# Mutational analysis of a minibinder against a TonB family protein

The site on this TonB family protein from Phenylobacterium sp. posed a mixed chemical problem. Its exposed strand backbone offered hydrogen bonds, while aromatic and aliphatic side chains lay among charged groups that are costly to remove from water. A 76-residue minibinder had to accommodate all of these.

Target sequence: MDLIAASLLLQAATASLPGEVAEARWKRVPSAYERALAYPSQASKTRTAGQATLKCKINDIGAPAHCSVHSEAPAGYGFGKALMSLRSKMRFHAPKAGEDPWVLIAVRFDPDPRKALLIH

Starting binder sequence: SIEDPDADKKGGLIAAKKDGKTYTVAPADKKAQTFNNKDDAKKAFAKAIAEVMAGDDKEAKLKVAEQWVDKVMSEL

The predicted pose of the binder on its target:
């Protein structure tokens, strides 16, 4: 039995369990209230939907650190800054040893048509 | 009439990562899913975004979400 065959068996044993490690990565999700407070005021006034993405390193307590705005659309409303402001309300499972600690965090900001109806 | 804060509580927040050849997509309101290829991960990501977009045209929303996710995930 050569080293290649033993290496493949070890890889198959570790790689064959994606469903068993596929669990919720979030430990704390920003609340609807926290997200509503973050909605950029210019976008809220015009009922403009938008989206943004951060790239963050998750630290050993599961907190997003070293975040940067990866993308936002449409430009000029501050959707990236809004998502950045929510990072302290987020927690994730901490990365395991050897796991890549970097994650993309995406948000869709959408005006809530149900809130408009409920106000009335 | 009483505001329903749970109507928009979880939607629209997604984490995604790559670890080796494995992609994980974790909408905040659903269990994380793991994929062995980028295309399936992109579809799951786009579906999660499209579900919270305003409007009744599901196909148009998915197309917009897919275009954005293609851009965002091209660097994973």
């Amino acid at each position: 039995m050569d080293l290649i065959a033993a290496s493949l068996l070890l890889q198959a044993a570790t790689a064959s369990l994606p469903g068993e490690v596929a669990e919720a990565r979030w430990k704390r999700v920003p609340s609807a209230y926290e997200r509503a407070l973050a909605y950029p005021s210019q976008a809220s006034k015009t009922r403009t939907a938008g989206q943004a993405t951060l790239k963050c390193k998750i630290n050993d307590i599961g907190a997003p650190a070293h975040c940067s705005v990866h993308s936002e659309a449409p430009a000029g409303y501050g959707f990236g800054k809004a998502l950045m402001s929510l990072r302290s309300k987020m927690r994730f499972h901490a990365p395991k040893a050897g796991e890549d600690p970097w994650v993309l965090i995406a948000v869709r900001f959408d005006p809530d048509p149900r809130k408009a109806l409920l106000i009335h | 009439s009483i505001e329903d804060p749970d109507a928009d509580k979880k939607g629209g927040l997604i984490a995604a990562k790559k670890d080796g050849k494995t992609y994980t997509v974790a909408p905040a309101d659903k269990k994380a899913q793991t994929f062995n290829n980028k295309d399936d991960a992109k579809k799951a990501f786009a579906k999660a975004i499209a579900e919270v977009m305003a409007g009744d045209d599901k196909e148009a929303k998915l197309k917009v979400a897919e275009q954005w996710v293609d851009k965002v995930m091209s660097e994973l």

All structures and outcomes were computational predictions, untested by experiment. Each round compared one binder mutation with the reference, the best design up to that point.

## 1. Tryptophan 68 to serine

Trp68, in the binder's second helix, rested against target Gln51, Ala52 and Ala106. Its mutation to serine was predicted to worsen binding. Serine hydrogen-bonded to Gln51, but the binder shifted and its Ala54 lost a backbone hydrogen bond to target Asp110. The small side chain probably could not replace the ring's packing.

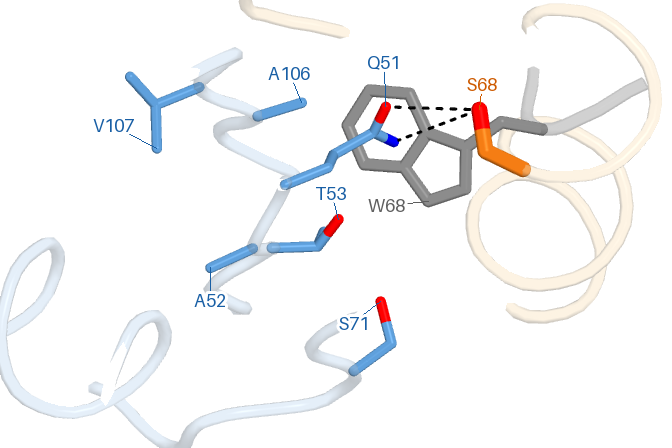
Tryptophan 68 to serine, with the old side chain gray, the new one orange, and target residues including Gln51, Ala52 and Ala106 blue. Here and below, any dashes link polar atoms that lie close in one sampled model; the description keeps to bonds found in a majority of the models.

## 2. Glycine 11 to leucine

The backbone of binder loop residue Gly11 hydrogen-bonded to target Arg35. With leucine, the design ranked far below the reference in predicted binding. No reliable bound arrangement emerged, perhaps because the loop needed glycine's small size or flexibility.

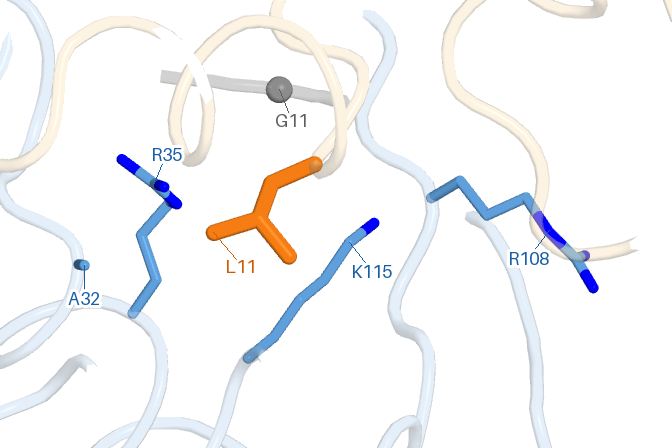
Glycine 11 to leucine, with target Ala32, Arg35, Arg108 and Lys115.

## 3. Aspartate 19 to asparagine

Asp19, in the binder's first strand, touched the similarly charged target Glu99 and hydrogen-bonded to the backbone of target Asp100. The asparagine variant was predicted to bind about as tightly as the reference, which was retained. Asparagine kept the Asp100 bond, although binder Glu75 lost its hydrogen bond to target His70. Removing the repulsion apparently brought little net benefit.

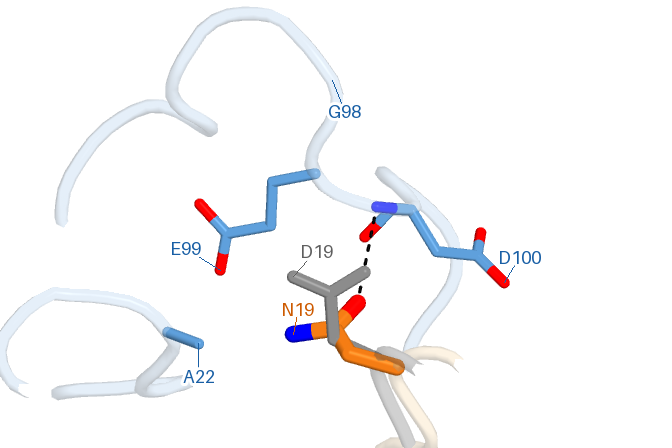
Aspartate 19 to asparagine, with target Glu99 and Asp100.

## 4. Alanine 60 to glutamate

Ala60, in the binder's second helix, had no persistent target contact. With glutamate introduced, the reference was roughly matched in predicted binding and stayed in place. Glutamate also found no steady partner, which may explain the tolerance, although the binder shifted and its Gly11 lost the bond to target Arg35.

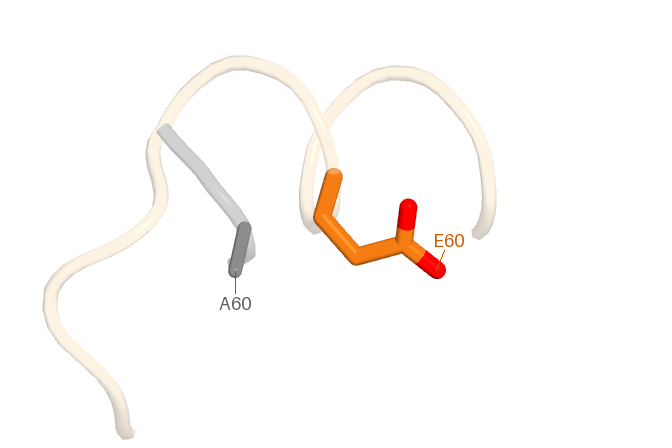
Alanine 60 to glutamate, with no target residue near enough to draw.

## 5. Lysine 17 to phenylalanine

From the binder's first strand, Lys17 formed a salt bridge with target Glu99, hydrogen-bonded to the Asp100 backbone and touched Val103. The binder carrying phenylalanine underperformed the reference in predicted binding. The ring met target Arg25 and Val103, but lysine's polar contacts disappeared, as did the bond from binder Asp19 to target Asp100. Packing seemed a poor substitute for these interactions.

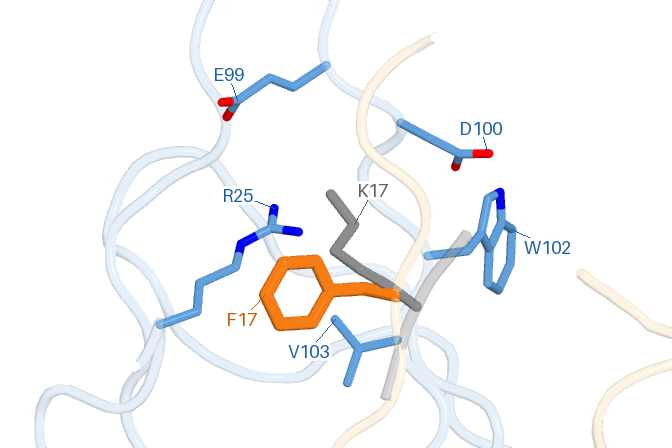
Lysine 17 to phenylalanine, with target Arg25, Glu99, Asp100 and Val103.

## 6. Isoleucine 14 to histidine

Ile14, in the binder's first strand, paired backbone to backbone with target Ala106. Its mutation to histidine sharply worsened predicted binding, and the binder could not be placed reliably. A backbone contact alone did not explain this, but isoleucine's hydrophobicity and preference for strands may have supported the pairing.

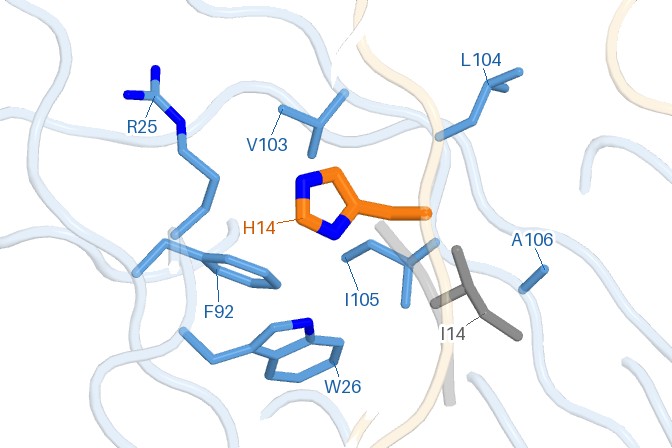
Isoleucine 14 to histidine, overlaid on the reference pose, with target Leu104, Ile105 and Ala106.

## 7. Threonine 24 to proline

Thr24, in the binder's second strand, only grazed target Arg25. With proline, expected binding fell far below that of the reference. No dependable complex was obtained. Proline lacks a backbone amide hydrogen and probably disrupted the binder's own sheet.

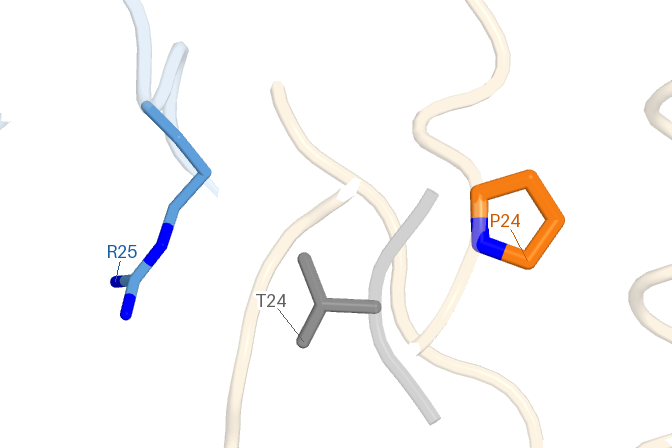
Threonine 24 to proline, overlaid on the reference pose, with target Arg25.

## 8. Alanine 15 to methionine

Ala15, in the binder's first strand, faced the rings of target Trp26 and Phe92. The methionine variant was predicted to bind more tightly and became the reference. It kept those contacts and also reached target Arg25 and Val103, suggesting that its flexible side chain filled space that alanine had left empty.

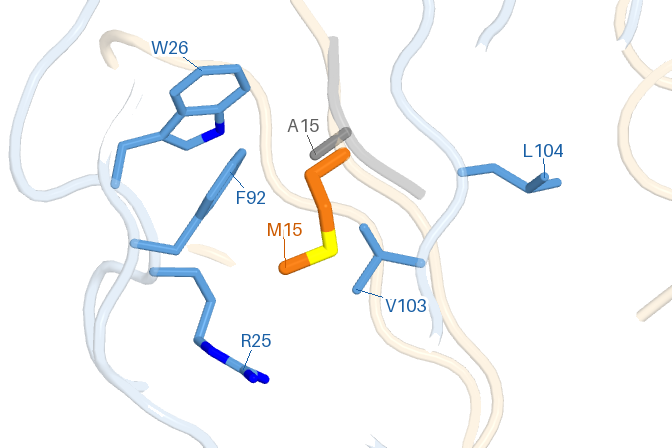
Alanine 15 to methionine, with target Arg25, Trp26, Phe92 and Val103.

## 9. Phenylalanine 35 to isoleucine

Phe35, in the binder's third strand, lay against target Pro18 and Gly19. When isoleucine replaced it, the reference remained by far the better predicted binder. The variant's placement was uncertain. A branched side chain may have failed to reproduce the flat ring's packing, either against the target or within the binder.

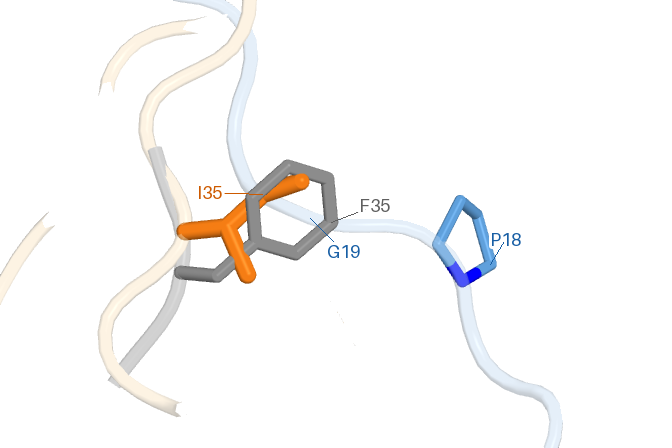
Phenylalanine 35 to isoleucine, overlaid on the reference pose, with target Pro18 and Gly19.

## 10. Phenylalanine 45 to methionine

Phe45, in the binder's first helix, contacted target Ala106. The binder carrying methionine roughly matched the reference in predicted binding and was not adopted. Methionine only brushed Ala106, while binder Gln33 gained contact with target Gly19. An aromatic ring appeared dispensable here.

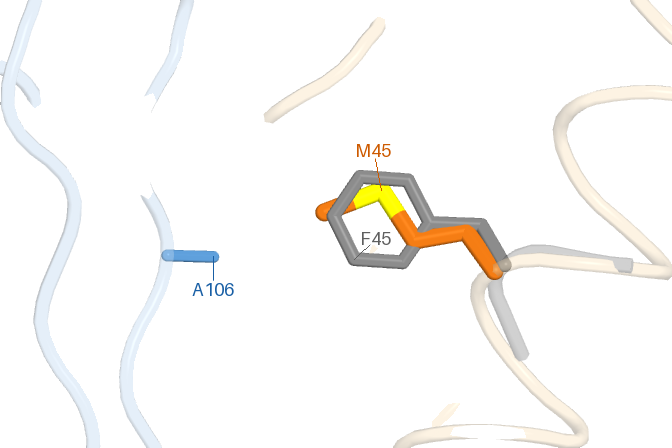
Phenylalanine 45 to methionine, with target Ala106.

## 11. Aspartate 4 to tryptophan

In the reference, binder loop residue Asp4 sat near the like charge of target Asp112. Predicted binding held about level with tryptophan, and the reference stood. The ring met target Tyr33 and Ala36, and binder Lys17 gained packing against target Glu99. These added contacts did not explain the unchanged outcome.

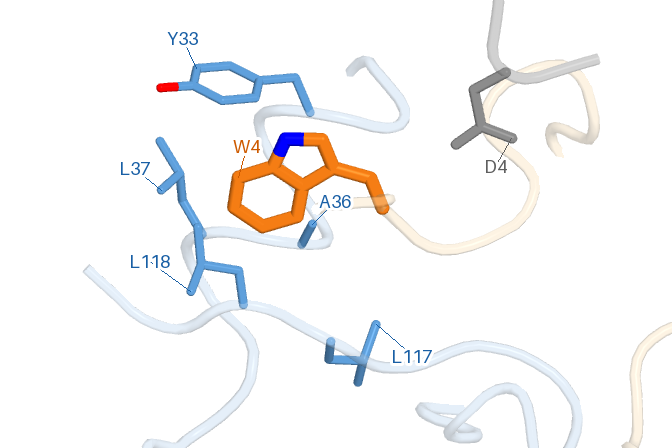
Aspartate 4 to tryptophan, with the old binder overlaid on the new pose, near target Tyr33 and Ala36.

## 12. Methionine 15 to leucine

Binder Met15 nestled among target Arg25, Trp26, Phe92 and Val103. With leucine, the design ranked far below the reference in modelled binding. Leucine touched only Val103, the binder shifted, and target Glu99 lost its salt bridge with binder Lys17 and its contact with binder Asp19. Since both alanine and methionine had reached the aromatic rings, leucine's branched shape was the likely difficulty.

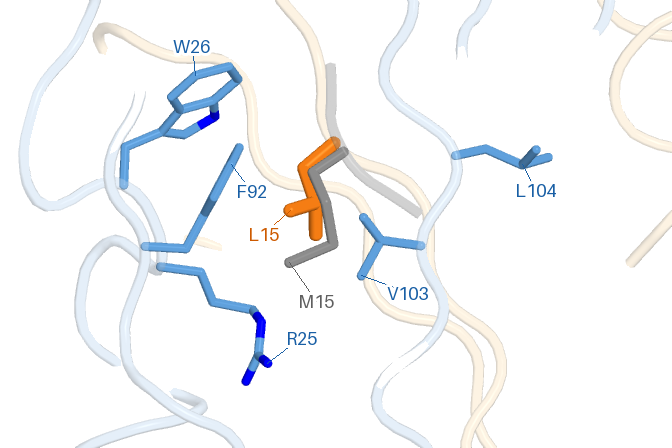
Methionine 15 to leucine, with target Arg25, Trp26, Phe92 and Val103.

## 13. Methionine 53 to arginine

Binder loop residue Met53 leaned on target Arg108. The arginine variant was predicted to bind far less tightly than the reference. It had no well-defined position on the target, plausibly because the new positive charge repelled Arg108.

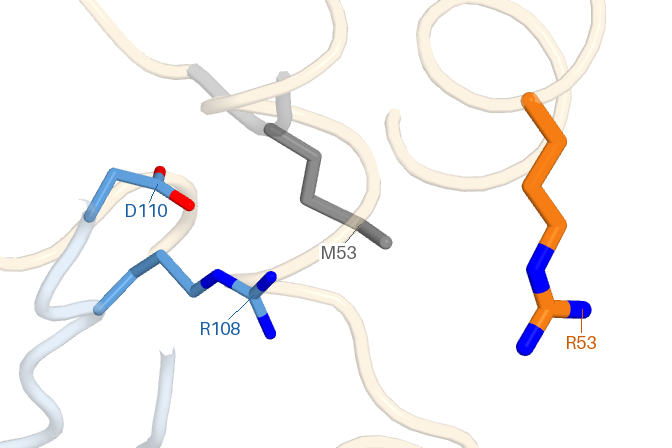
Methionine 53 to arginine, overlaid on the reference pose, with target Arg108 and Asp110.

## 14. Lysine 17 to glycine

Binder Lys17 engaged target Glu99, Asp100 and Val103, despite the nearby positive charge of target Arg25. Once glycine took its place, the reference was much the stronger predicted binder. No credible complex emerged. Glycine removed even the packing that phenylalanine had offered and may also have loosened the strand.

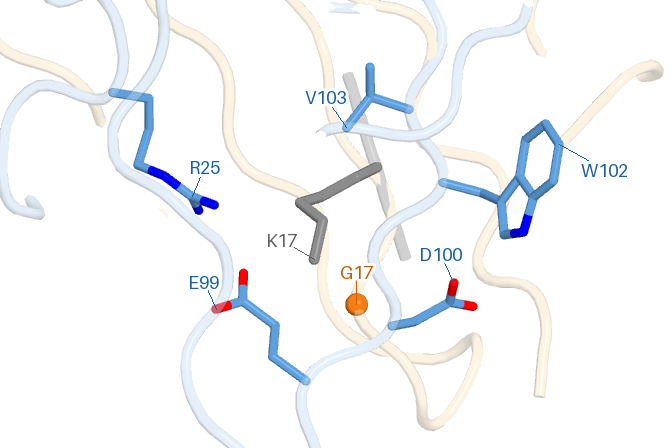
Lysine 17 to glycine, overlaid on the reference pose, with target Arg25, Glu99, Asp100 and Val103.

## 15. Proline 27 to valine

Pro27, in the binder's second strand, made only glancing contact with target Trp26. The binder carrying valine fell far short of the reference in predicted binding. Valine touched Trp26 just as lightly, but binder Ala28 lost contact with that ring, and binder Asp19 disengaged from target Glu99 and Asp100. Binder Trp68 gained contact with target Val107. Proline's rigidity may have helped to position other interface residues.

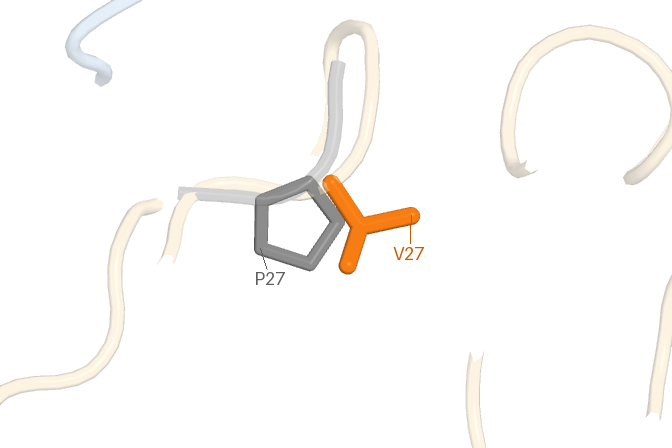
Proline 27 to valine, with no target residue near enough to draw.

## 16. Glutamate 75 to glutamine

Glu75, near the binder's C terminus, rested against target His70. Its mutation to glutamine left predicted binding about the same and was not carried forward. Glutamine kept the contact and added a hydrogen bond to His70, which perhaps offered little advantage over bonding to water.

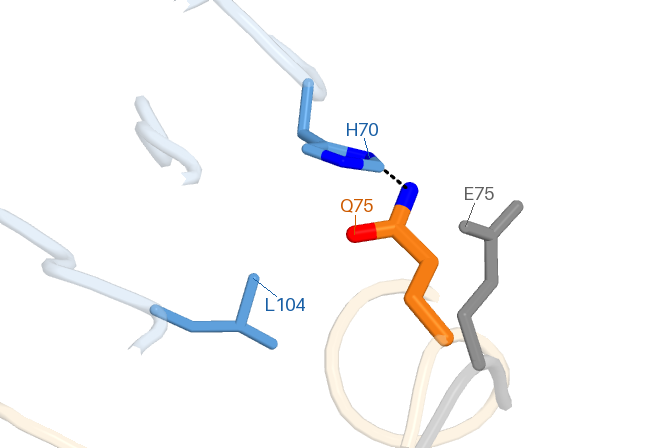
Glutamate 75 to glutamine, with target His70 and Leu104.

## 17. Tryptophan 68 to tyrosine

In the reference, binder Trp68 packed only against target Gln51. With tyrosine, the design ranked higher in predicted binding and became the reference. Tyrosine contacted target Gln51 and Ala73 and hydrogen-bonded to Ser71 and to both the side chain and backbone of Thr53. Binder Ala32 also gained packing against target Ala22. The phenol probably combined ring packing, which serine lacked, with a hydroxyl that reached partners tryptophan had missed.

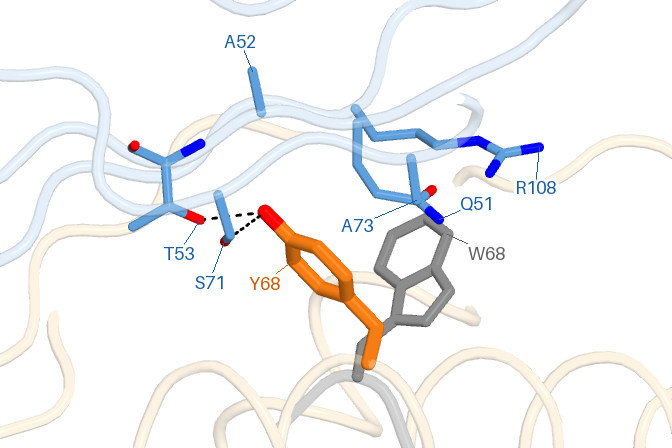
Tryptophan 68 to tyrosine, with target Gln51, Thr53, Ser71 and Ala73.

## 18. Aspartate 19 to serine

Binder Asp19 touched target Glu99 and hydrogen-bonded to the Asp100 backbone. The serine variant was predicted to bind less tightly than the reference. Serine made no lasting contact, and binder Gly11, Lys31 and Ala32 lost interactions with target Arg35, Val21 and Ala22, respectively. Binder Asp4 also approached the like charge of target Asp112. Unlike asparagine, serine was probably too short to preserve the Asp100 bond.

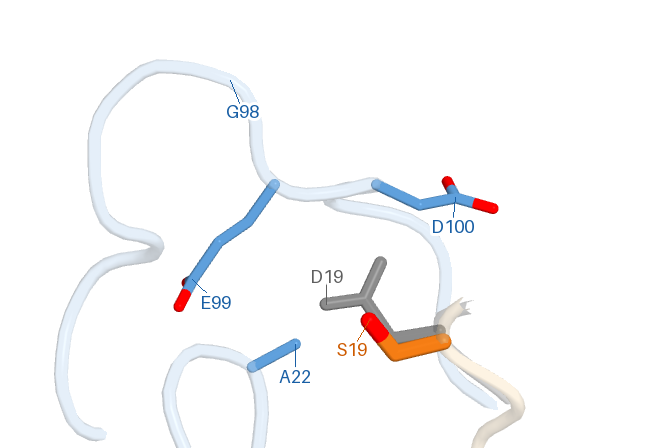
Aspartate 19 to serine, with target Ala22, Glu99 and Asp100.

## 19. Alanine 26 to isoleucine

Ala26, in the binder's second strand, touched target Arg25 and hydrogen-bonded through its backbone to target Trp26. When isoleucine was substituted, the reference remained far ahead in predicted binding. The Arg25 contact survived, but the Trp26 bond was lost and the binder shifted. Its Lys9 and Gly11 lost their bonds to target Arg35 and its Lys10 left target Val29, while new packing appeared against target Ala22, Ser71 and Asp110. The added bulk probably pushed the strand out of position.

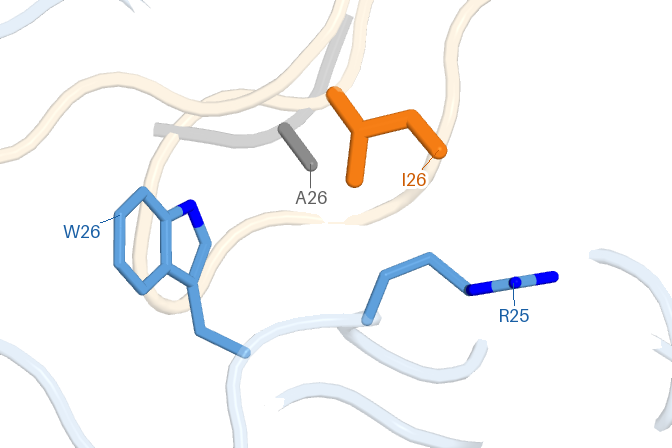
Alanine 26 to isoleucine, with target Arg25 and Trp26.

## Final design and preferences of the site

The best design combined alanine 15 to methionine with tryptophan 68 to tyrosine. It ranked far above the starting binder in predicted binding, and its interface was modelled with confidence.

Final binder sequence: SIEDPDADKKGGLIMAKKDGKTYTVAPADKKAQTFNNKDDAKKAFAKAIAEVMAGDDKEAKLKVAEQYVDKVMSEL

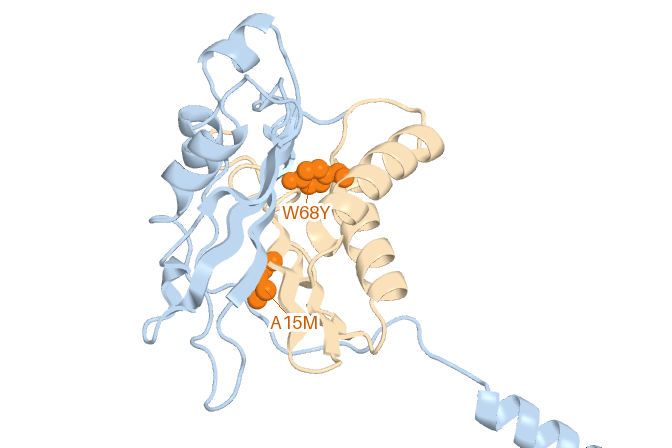
The final complex, with the target pale blue, the binder pale orange and the side chains that differ from the start as orange spheres.

The predictions favored a binder whose Gly12, Ile14 and Ala16 paired with the backbone of target Arg108, Ala106 and Leu104, with binder Leu13 packed against target Trp26 and its neighbors. At binder position 15, they preferred a long, unbranched hydrophobic side chain facing target Trp26 and Phe92. At position 68, they preferred a ring with a hydroxyl that reached target Thr53 and Ser71. The target loop bearing Glu99 and Asp100 was best served by a positively charged lysine at binder position 17 and by aspartate or asparagine at 19.

The predictions also favored keeping the binder's small Gly11 and Ala26, hydrophobic Ile14, rigid Pro27, aromatic Phe35 and uncharged Met53. They disfavored leucine at 15, proline at 24, arginine beside target Arg108, and very short side chains at 17, 19 or 68. Binder positions 4, 45, 60 and 75 tolerated the mutations tried, with no clear gain in predicted binding.